# Editing a minibinder against a Paracoccus extensin-like protein

The target is the extensin-like C-terminal domain-containing protein from Paracoccus.

Target sequence: MPPALAQAEFAVCRLALHALGVRFQPQPPIASDTDPACGIVRPVLLTDLGAGVAVDGAPVTTCQTALRLALWLRREVAPAAAALPGAPRVERIATGPGYQCRERVGDGSAKLSEHATGAAIDITGFGFSDGSRIDIASREAEGSMAEAFQKAVRHGACLYFTTVLGPGSNAAHDTHLHFDSAARKGGWRICE

Starting binder: MDEKFEKELKKTDDEKAKKVFMKAKQLIDEIFREDGINEEKYKNFEEQLIDLFEAFRKAAKKEK

Predicted complex (target, then binder):
Amino acid sequence: MPPALAQAEFAVCRLALHALGVRFQPQPPIASDTDPACGIVRPVLLTDLGAGVAVDGAPVTTCQTALRLALWLRREVAPAAAALPGAPRVERIATGPGYQCRERVGDGSAKLSEHATGAAIDITGFGFSDGSRIDIASREAEGSMAEAFQKAVRHGACLYFTTVLGPGSNAAHDTHLHFDSAARKGGWRICE
Amino acid sequence: MDEKFEKELKKTDDEKAKKVFMKAKQLIDEIFREDGINEEKYKNFEEQLIDLFEAFRKAAKKEK
Repeated sequence: MPPALAQAEFAVCRLALHALGVRFQPQPPIASDTDPACGIVRPVLLTDLGAGVAVDGAPVTTCQTALRLALWLRREVAPAAAALPGAPRVERIATGPGYQCRERVGDGSAKLSEHATGAAIDITGFGFSDGSRIDIASREAEGSMAEAFQKAVRHGACLYFTTVLGPGSNAAHDTHLHFDSAARKGGWRICE
Repeated sequence: MDEKFEKELKKTDDEKAKKVFMKAKQLIDEIFREDGINEEKYKNFEEQLIDLFEAFRKAAKKEK
């Protein structure tokens, strides 16, 4: 991507985050001394996704990952929460750290995780205005509103991310949702 | 403002750049409609988008 276009994309993305009320801090570029494929040229640290939703975990991601997450919150998570008993508001999303310079686990390819470029985020749970929580867990056959909420927000994420994994995808994902924006030819998506 | 934005699109022949700015304009319009930001803030975001479009054109010219 030409430098001028890359800078415009970042500036436009930051404008969108600002318009959504997302609180974020631009960070110095991240690079790895040991793996030149790891890093983020224009990282952002997230503290709040807007709409009164704090982010636990202080994740560092690309601006586009942050933008997709903020849209997912508004379009999928908030309506799902309104369907819970008592219609509590989501006040908090618990996440992993975002950026991690590491290989994918378990595929034998030595390929870098999408976390290595800030294009991935893990979600571990939600906190609500009534003091309750829904943590991501295996909920098969639970038959609860927590199961319904978790499934709704998981599948809704497929509208914003090209890869969505969670409980049942493999044992590594039994306690979190994984979203990433891996480039996929032909518009393919992994929606599990 | 839509007229100003359309003029900026006509000044640009980079289809990837057009997509970037068109998506941004669409999103800012959605935020105004759905989240109810006040009209003054909405106009300010639109003006910033135009300024970014112009800045892009200047930077792209230097890259030639």

All structures and binding effects here are computed estimates that would need checking by experiment.

## p.Lys16Arg + p.Phe56Trp

Introducing p.Lys16Arg + p.Phe56Trp into the binder increases its predicted affinity for the target. In the binder's second helix, Arg16 rests against target Leu5, as lysine did. In the third, Trp56 inherits phenylalanine's contacts with target Ala4, Leu5 and Ala8. Its larger ring may cover this nonpolar patch better, though neither edit can be credited alone. Both enter the parent sequence.

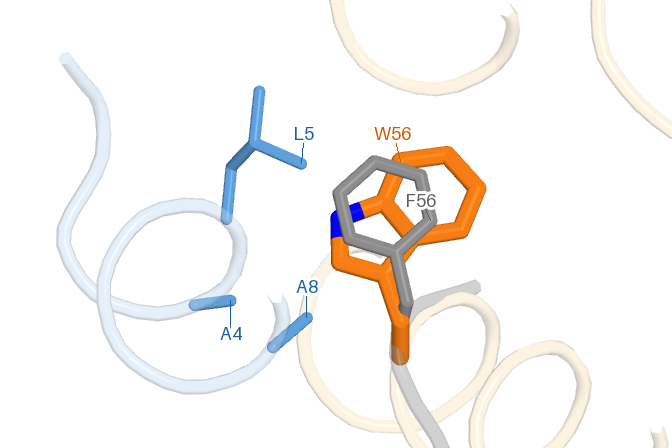
Close-up of p.Phe56Trp, with the old side chain in gray, the new one in orange, and target Ala4, Leu5 and Ala8 in blue. Each close-up shows one of several predicted models, with close polar atoms joined by dashes; the discussion ignores those that don't recur across predictions.

## p.Ala24Val

The edit p.Ala24Val appears to impair predicted binding. In the second helix, valine keeps alanine's contact with target Val12 and adds Ala16, but binder Val20 and Ile28 lose hold of target Leu5 and Leu15. A branched side chain may crowd this spot, so alanine stays.

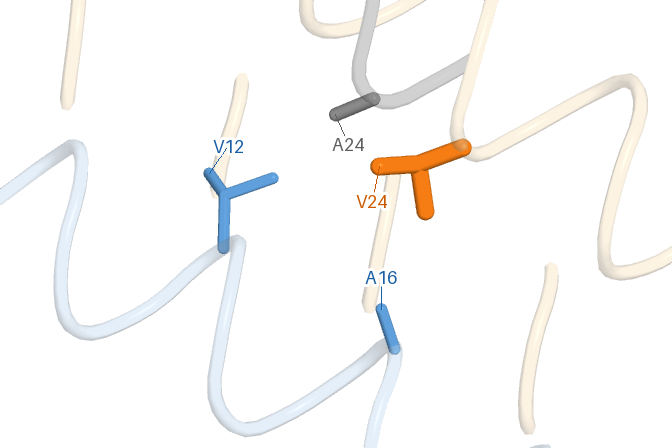
Position 24 in p.Ala24Val, beside target Val12 and Ala16.

## p.Ala60Ile

Carrying p.Ala60Ile, the binder is predicted to be much weaker than the parent sequence. Both side chains only graze target Ala4 from the third helix. Farther away, binder Phe21 loses target Ala8, and binder Leu27 loses target Leu67 and Leu71. The bulk may shift the binder, but local contacts do not explain so large a drop.

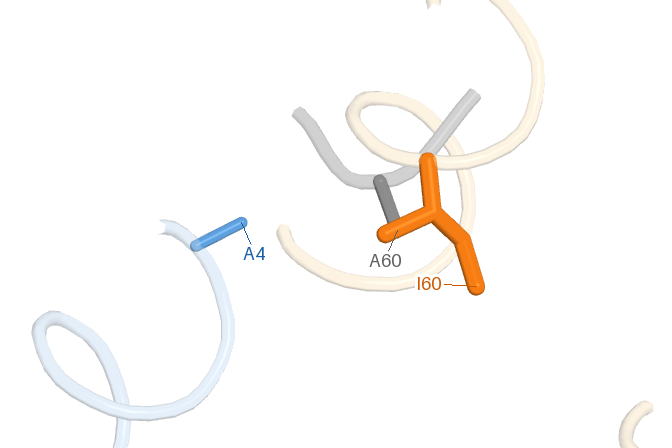
The p.Ala60Ile edit next to target Ala4.

## p.Glu63Ile

Per the model, p.Glu63Ile probably lowers affinity sharply. Near the binder's C-terminus, Glu63 lies against target Ala4 and hydrogen-bonds to its backbone, while isoleucine makes no lasting contact. Ala4 sits in a helix's first turn, where exposed backbone NH groups suit a carboxylate, so the edit likely removes an anchor. Glutamate stays.

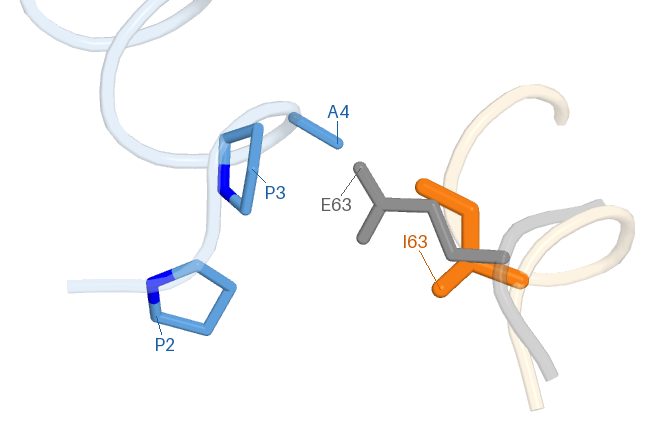
The p.Glu63Ile edit with target Pro2, Pro3 and Ala4.

## p.Leu52Ile + p.Trp56Tyr

Once p.Leu52Ile + p.Trp56Tyr is introduced, the modelled interaction persists largely unaltered. In the third helix, Ile52 adds target Ala8 and Leu15 to leucine's partners, Ala11 and Val12. Tyr56 covers the same target residues as tryptophan. The edits could be individually neutral or could offset each other, and the pair is not carried forward.

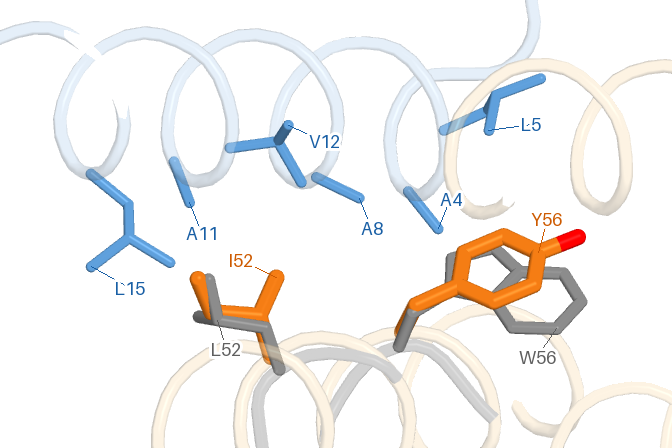
Both sites of p.Leu52Ile + p.Trp56Tyr, along target Ala4, Leu5, Ala8, Ala11, Val12 and Leu15.

## p.Ile37Leu

Introducing p.Ile37Leu leaves predicted affinity essentially unchanged. This binder loop position only brushes target Ala19 with either side chain, so rearranging its branch probably matters little. The parent sequence keeps isoleucine.

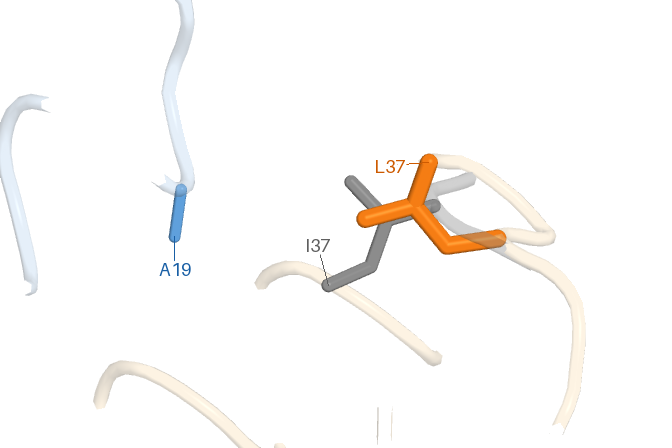
The p.Ile37Leu edit near target Ala19.

## p.Ala17Gly + p.Gly36Ala

Together, p.Ala17Gly + p.Gly36Ala appear to have little effect on computed binding. Removing the methyl group at position 17, in the second helix, loosens a contact with target Leu5. Loop position 36 has no persistent target contact before or after. Both seem peripheral, and neither edit is kept.

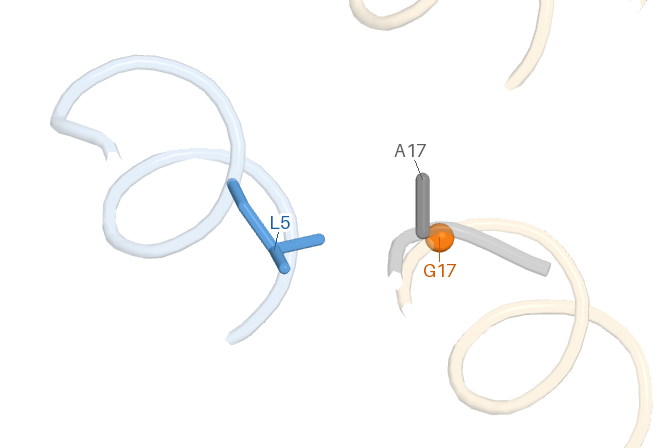
The p.Ala17Gly edit beside target Leu5.

## p.Asp35His

With p.Asp35His, the binder is predicted to bind about as well as the parent sequence. At the end of the second helix, aspartate's salt bridges to target Arg74 and Arg75 give way to histidine leaning on Arg74 and hydrogen-bonding to it. Binder Glu34 picks up a salt bridge to Arg75, which may compensate. Aspartate stays.

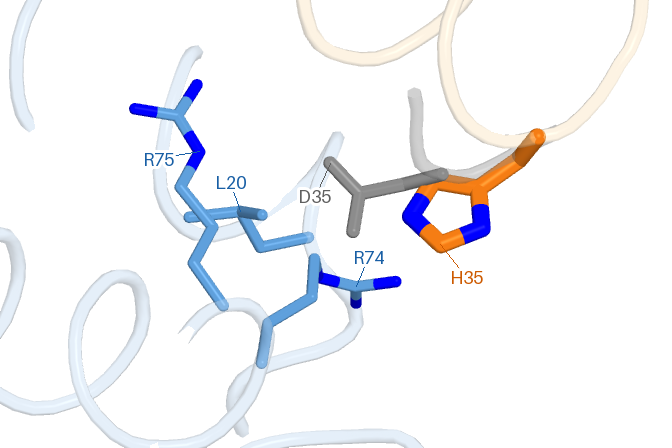
The p.Asp35His edit with target Leu20, Arg74 and Arg75.

## p.Leu52Ile

According to the model, p.Leu52Ile on its own probably boosts affinity. Isoleucine retains target Ala11 and Val12 and adds Ala8, so branching nearer the backbone seems to fit this shallow surface. Elsewhere, binder Ile31 gains a backbone hydrogen bond to target Arg74, and binder Glu34 pairs with Arg74 and Arg75, while binder Asp35 releases Arg75.

The edit joins the parent sequence. In hindsight, Tyr56 probably cancelled its benefit earlier, which argues for tryptophan there.

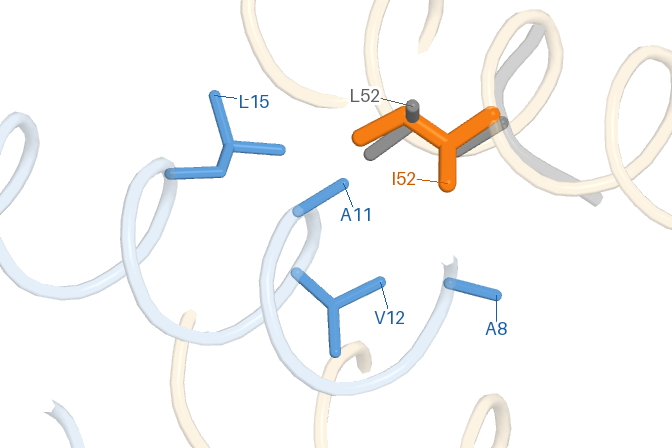
The p.Leu52Ile edit facing target Ala8, Ala11, Val12 and Leu15.

## p.Phe45Met

After p.Phe45Met is introduced, the predicted interaction stays about the same. In the third helix, methionine keeps phenylalanine's contacts with target Leu15 and Ala19 but gives up His18. A flexible nonpolar chain apparently serves about as well as the ring. Phenylalanine remains.

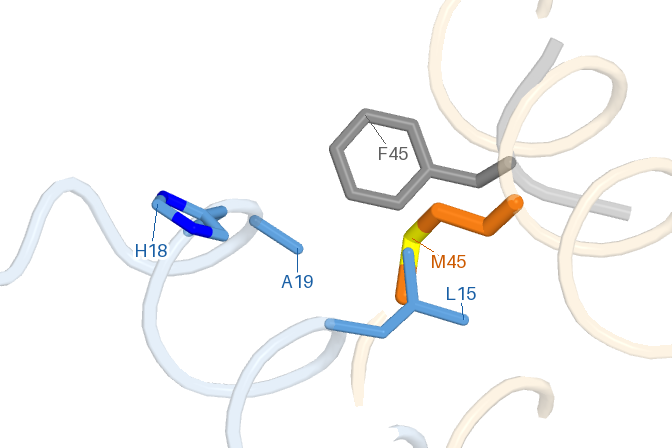
The p.Phe45Met edit against target Leu15, His18 and Ala19.

## p.Ile52Leu + p.Glu63Gln

Introducing p.Ile52Leu + p.Glu63Gln decreases predicted affinity. Leu52 trades target Ala8 for Leu15, while uncharged Gln63 loses the backbone hydrogen bond to target Ala4 and only skims Pro3 and Ala4. Reversing the previous gain at position 52 probably costs something, so glutamine's share is uncertain. Neither edit is adopted.

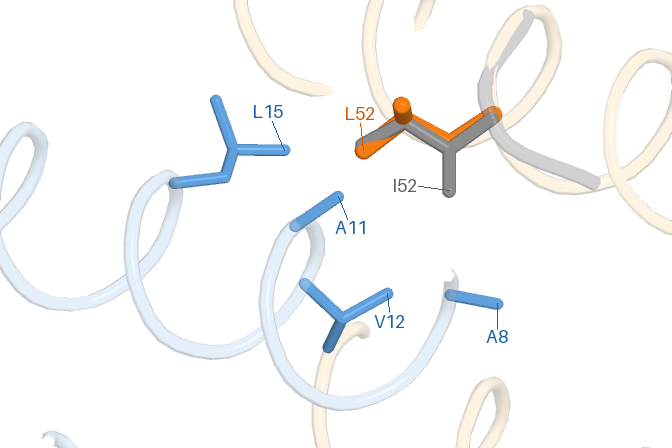
The p.Ile52Leu edit beside target Ala8, Ala11, Val12 and Leu15.

## p.Val20Met

The edit p.Val20Met appears to make little difference to modelled binding. From the second helix, methionine touches target Leu5 and Glu9, as valine does, and also reaches Ala8. Binder Phe21 loses Ala8 at the same time, suggesting that contact is merely redistributed. Valine stays.

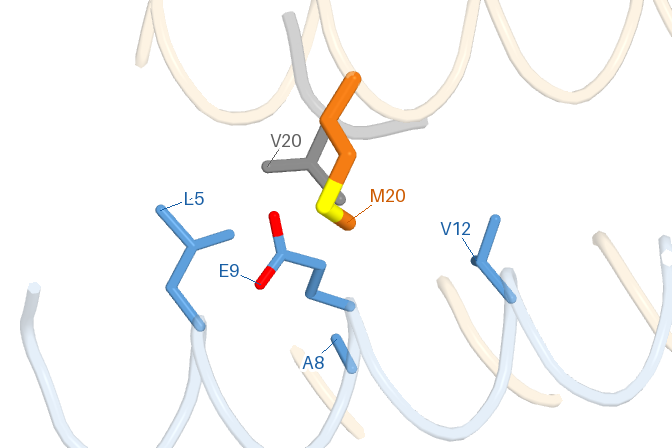
The p.Val20Met edit among target Leu5, Ala8, Glu9 and Val12.

## p.Leu49Ala

Carrying p.Leu49Ala, the binder is expected to be far weaker than the parent sequence. Leucine reaches from the third helix to target Val12 and Leu15, whereas alanine hardly reaches Leu15. Binder Phe21 and Ile28 also lose Val12 and Leu15, respectively. The shorter side chain likely leaves a gap in the hydrophobic center of the interface, and leucine is retained.

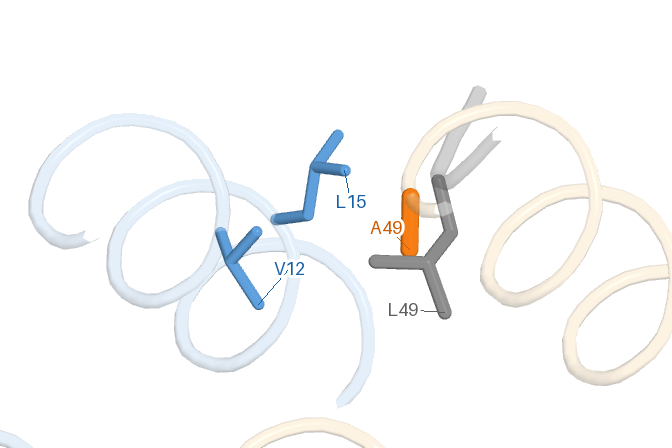
The p.Leu49Ala edit opposite target Val12 and Leu15.

## p.Ile31Tyr

The model suggests that p.Ile31Tyr lowers affinity. In the second helix, tyrosine preserves the contacts with target Ala19 and Leu20, hydrogen-bonds to Ala19's backbone and lies against Arg74. However, Arg74 loses both its hydrogen bond to this position's backbone and its salt bridge to binder Glu34. The ring may disturb that polar network, so isoleucine stays.

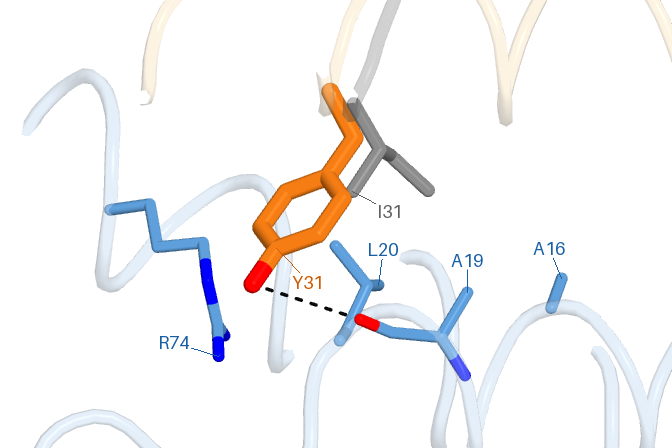
The p.Ile31Tyr edit with target Ala16, Ala19, Leu20 and Arg74.

## p.Asp35Ser + p.Glu63Ile

Once p.Asp35Ser + p.Glu63Ile is introduced, the predicted interaction weakens greatly. Ser35 cannot keep the salt bridge to target Arg74, which also loses its bonds to binder Ile31 and Glu34. Ile63 again lacks the hydrogen bond to target Ala4. Since p.Glu63Ile caused a large drop alone, serine's own effect is unclear. Both are dropped.

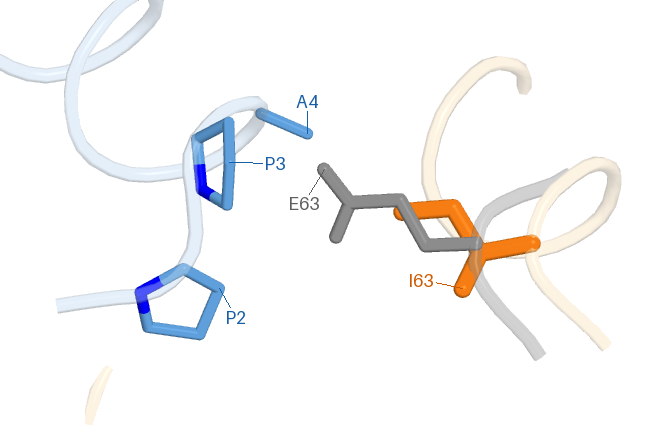
The p.Glu63Ile edit near target Pro2, Pro3 and Ala4.

## p.Trp56Met + p.Ala60Tyr

Introducing p.Trp56Met + p.Ala60Tyr reduces computed affinity. Met56 holds target Leu5 and Ala8 but loses Ala4, while Tyr60 spreads over target Pro2, Ala4 and Leu5, well beyond alanine's reach. Binder Phe21 loses target Ala8 and Val12. Moving the ring toward the helix's end may unseat the central packing, though either edit could be responsible. Neither is kept.

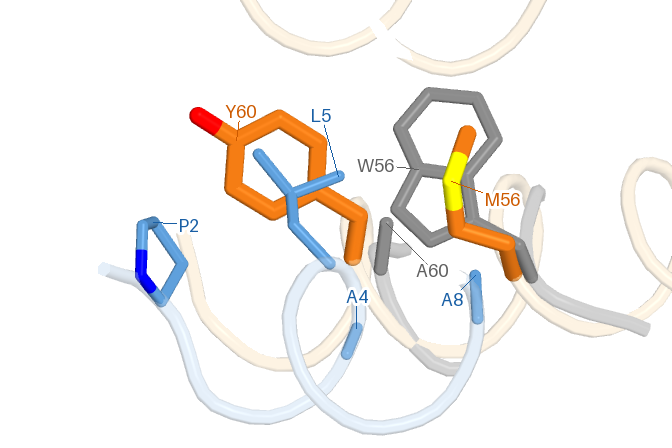
Both sites of p.Trp56Met + p.Ala60Tyr, around target Pro2, Ala4, Leu5 and Ala8.

## What this target wants from a binder

The best design carries p.Lys16Arg + p.Leu52Ile + p.Phe56Trp. It is predicted to bind better than the starting binder, with a confidently modelled interface.

Best design: MDEKFEKELKKTDDERAKKVFMKAKQLIDEIFREDGINEEKYKNFEEQLIDIFEAWRKAAKKEK

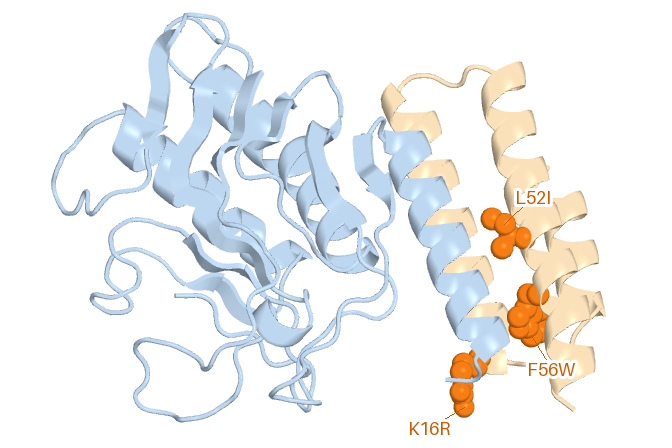
The whole complex, with the target in pale blue, the binder in pale orange, and side chains that differ from the start as orange spheres.

The predictions favor close nonpolar packing along the target helix from Ala4 to Leu20. On the binder, that means a substantial hydrophobe such as Leu49 over target Val12 and Leu15, supported by Phe21 and Ile28. Isoleucine is preferred to leucine at position 52, and probably tryptophan to tyrosine at 56. Binder positions 20 and 45 tolerate methionine.

Polar contacts flank this stripe. The predictions favor binder Glu63 at the backbone of target Ala4. At the other end, binder Glu30, Glu34 and Asp35 face target Arg74 and Arg75, although histidine can stand in at 35.

The models argue against shrinking binder Leu49, making position 63 hydrophobic, enlarging Ala24 or Ala60, and putting tyrosine at 31. Extra contacts from one side chain often come at the expense of others, so judge each edit across the whole interface.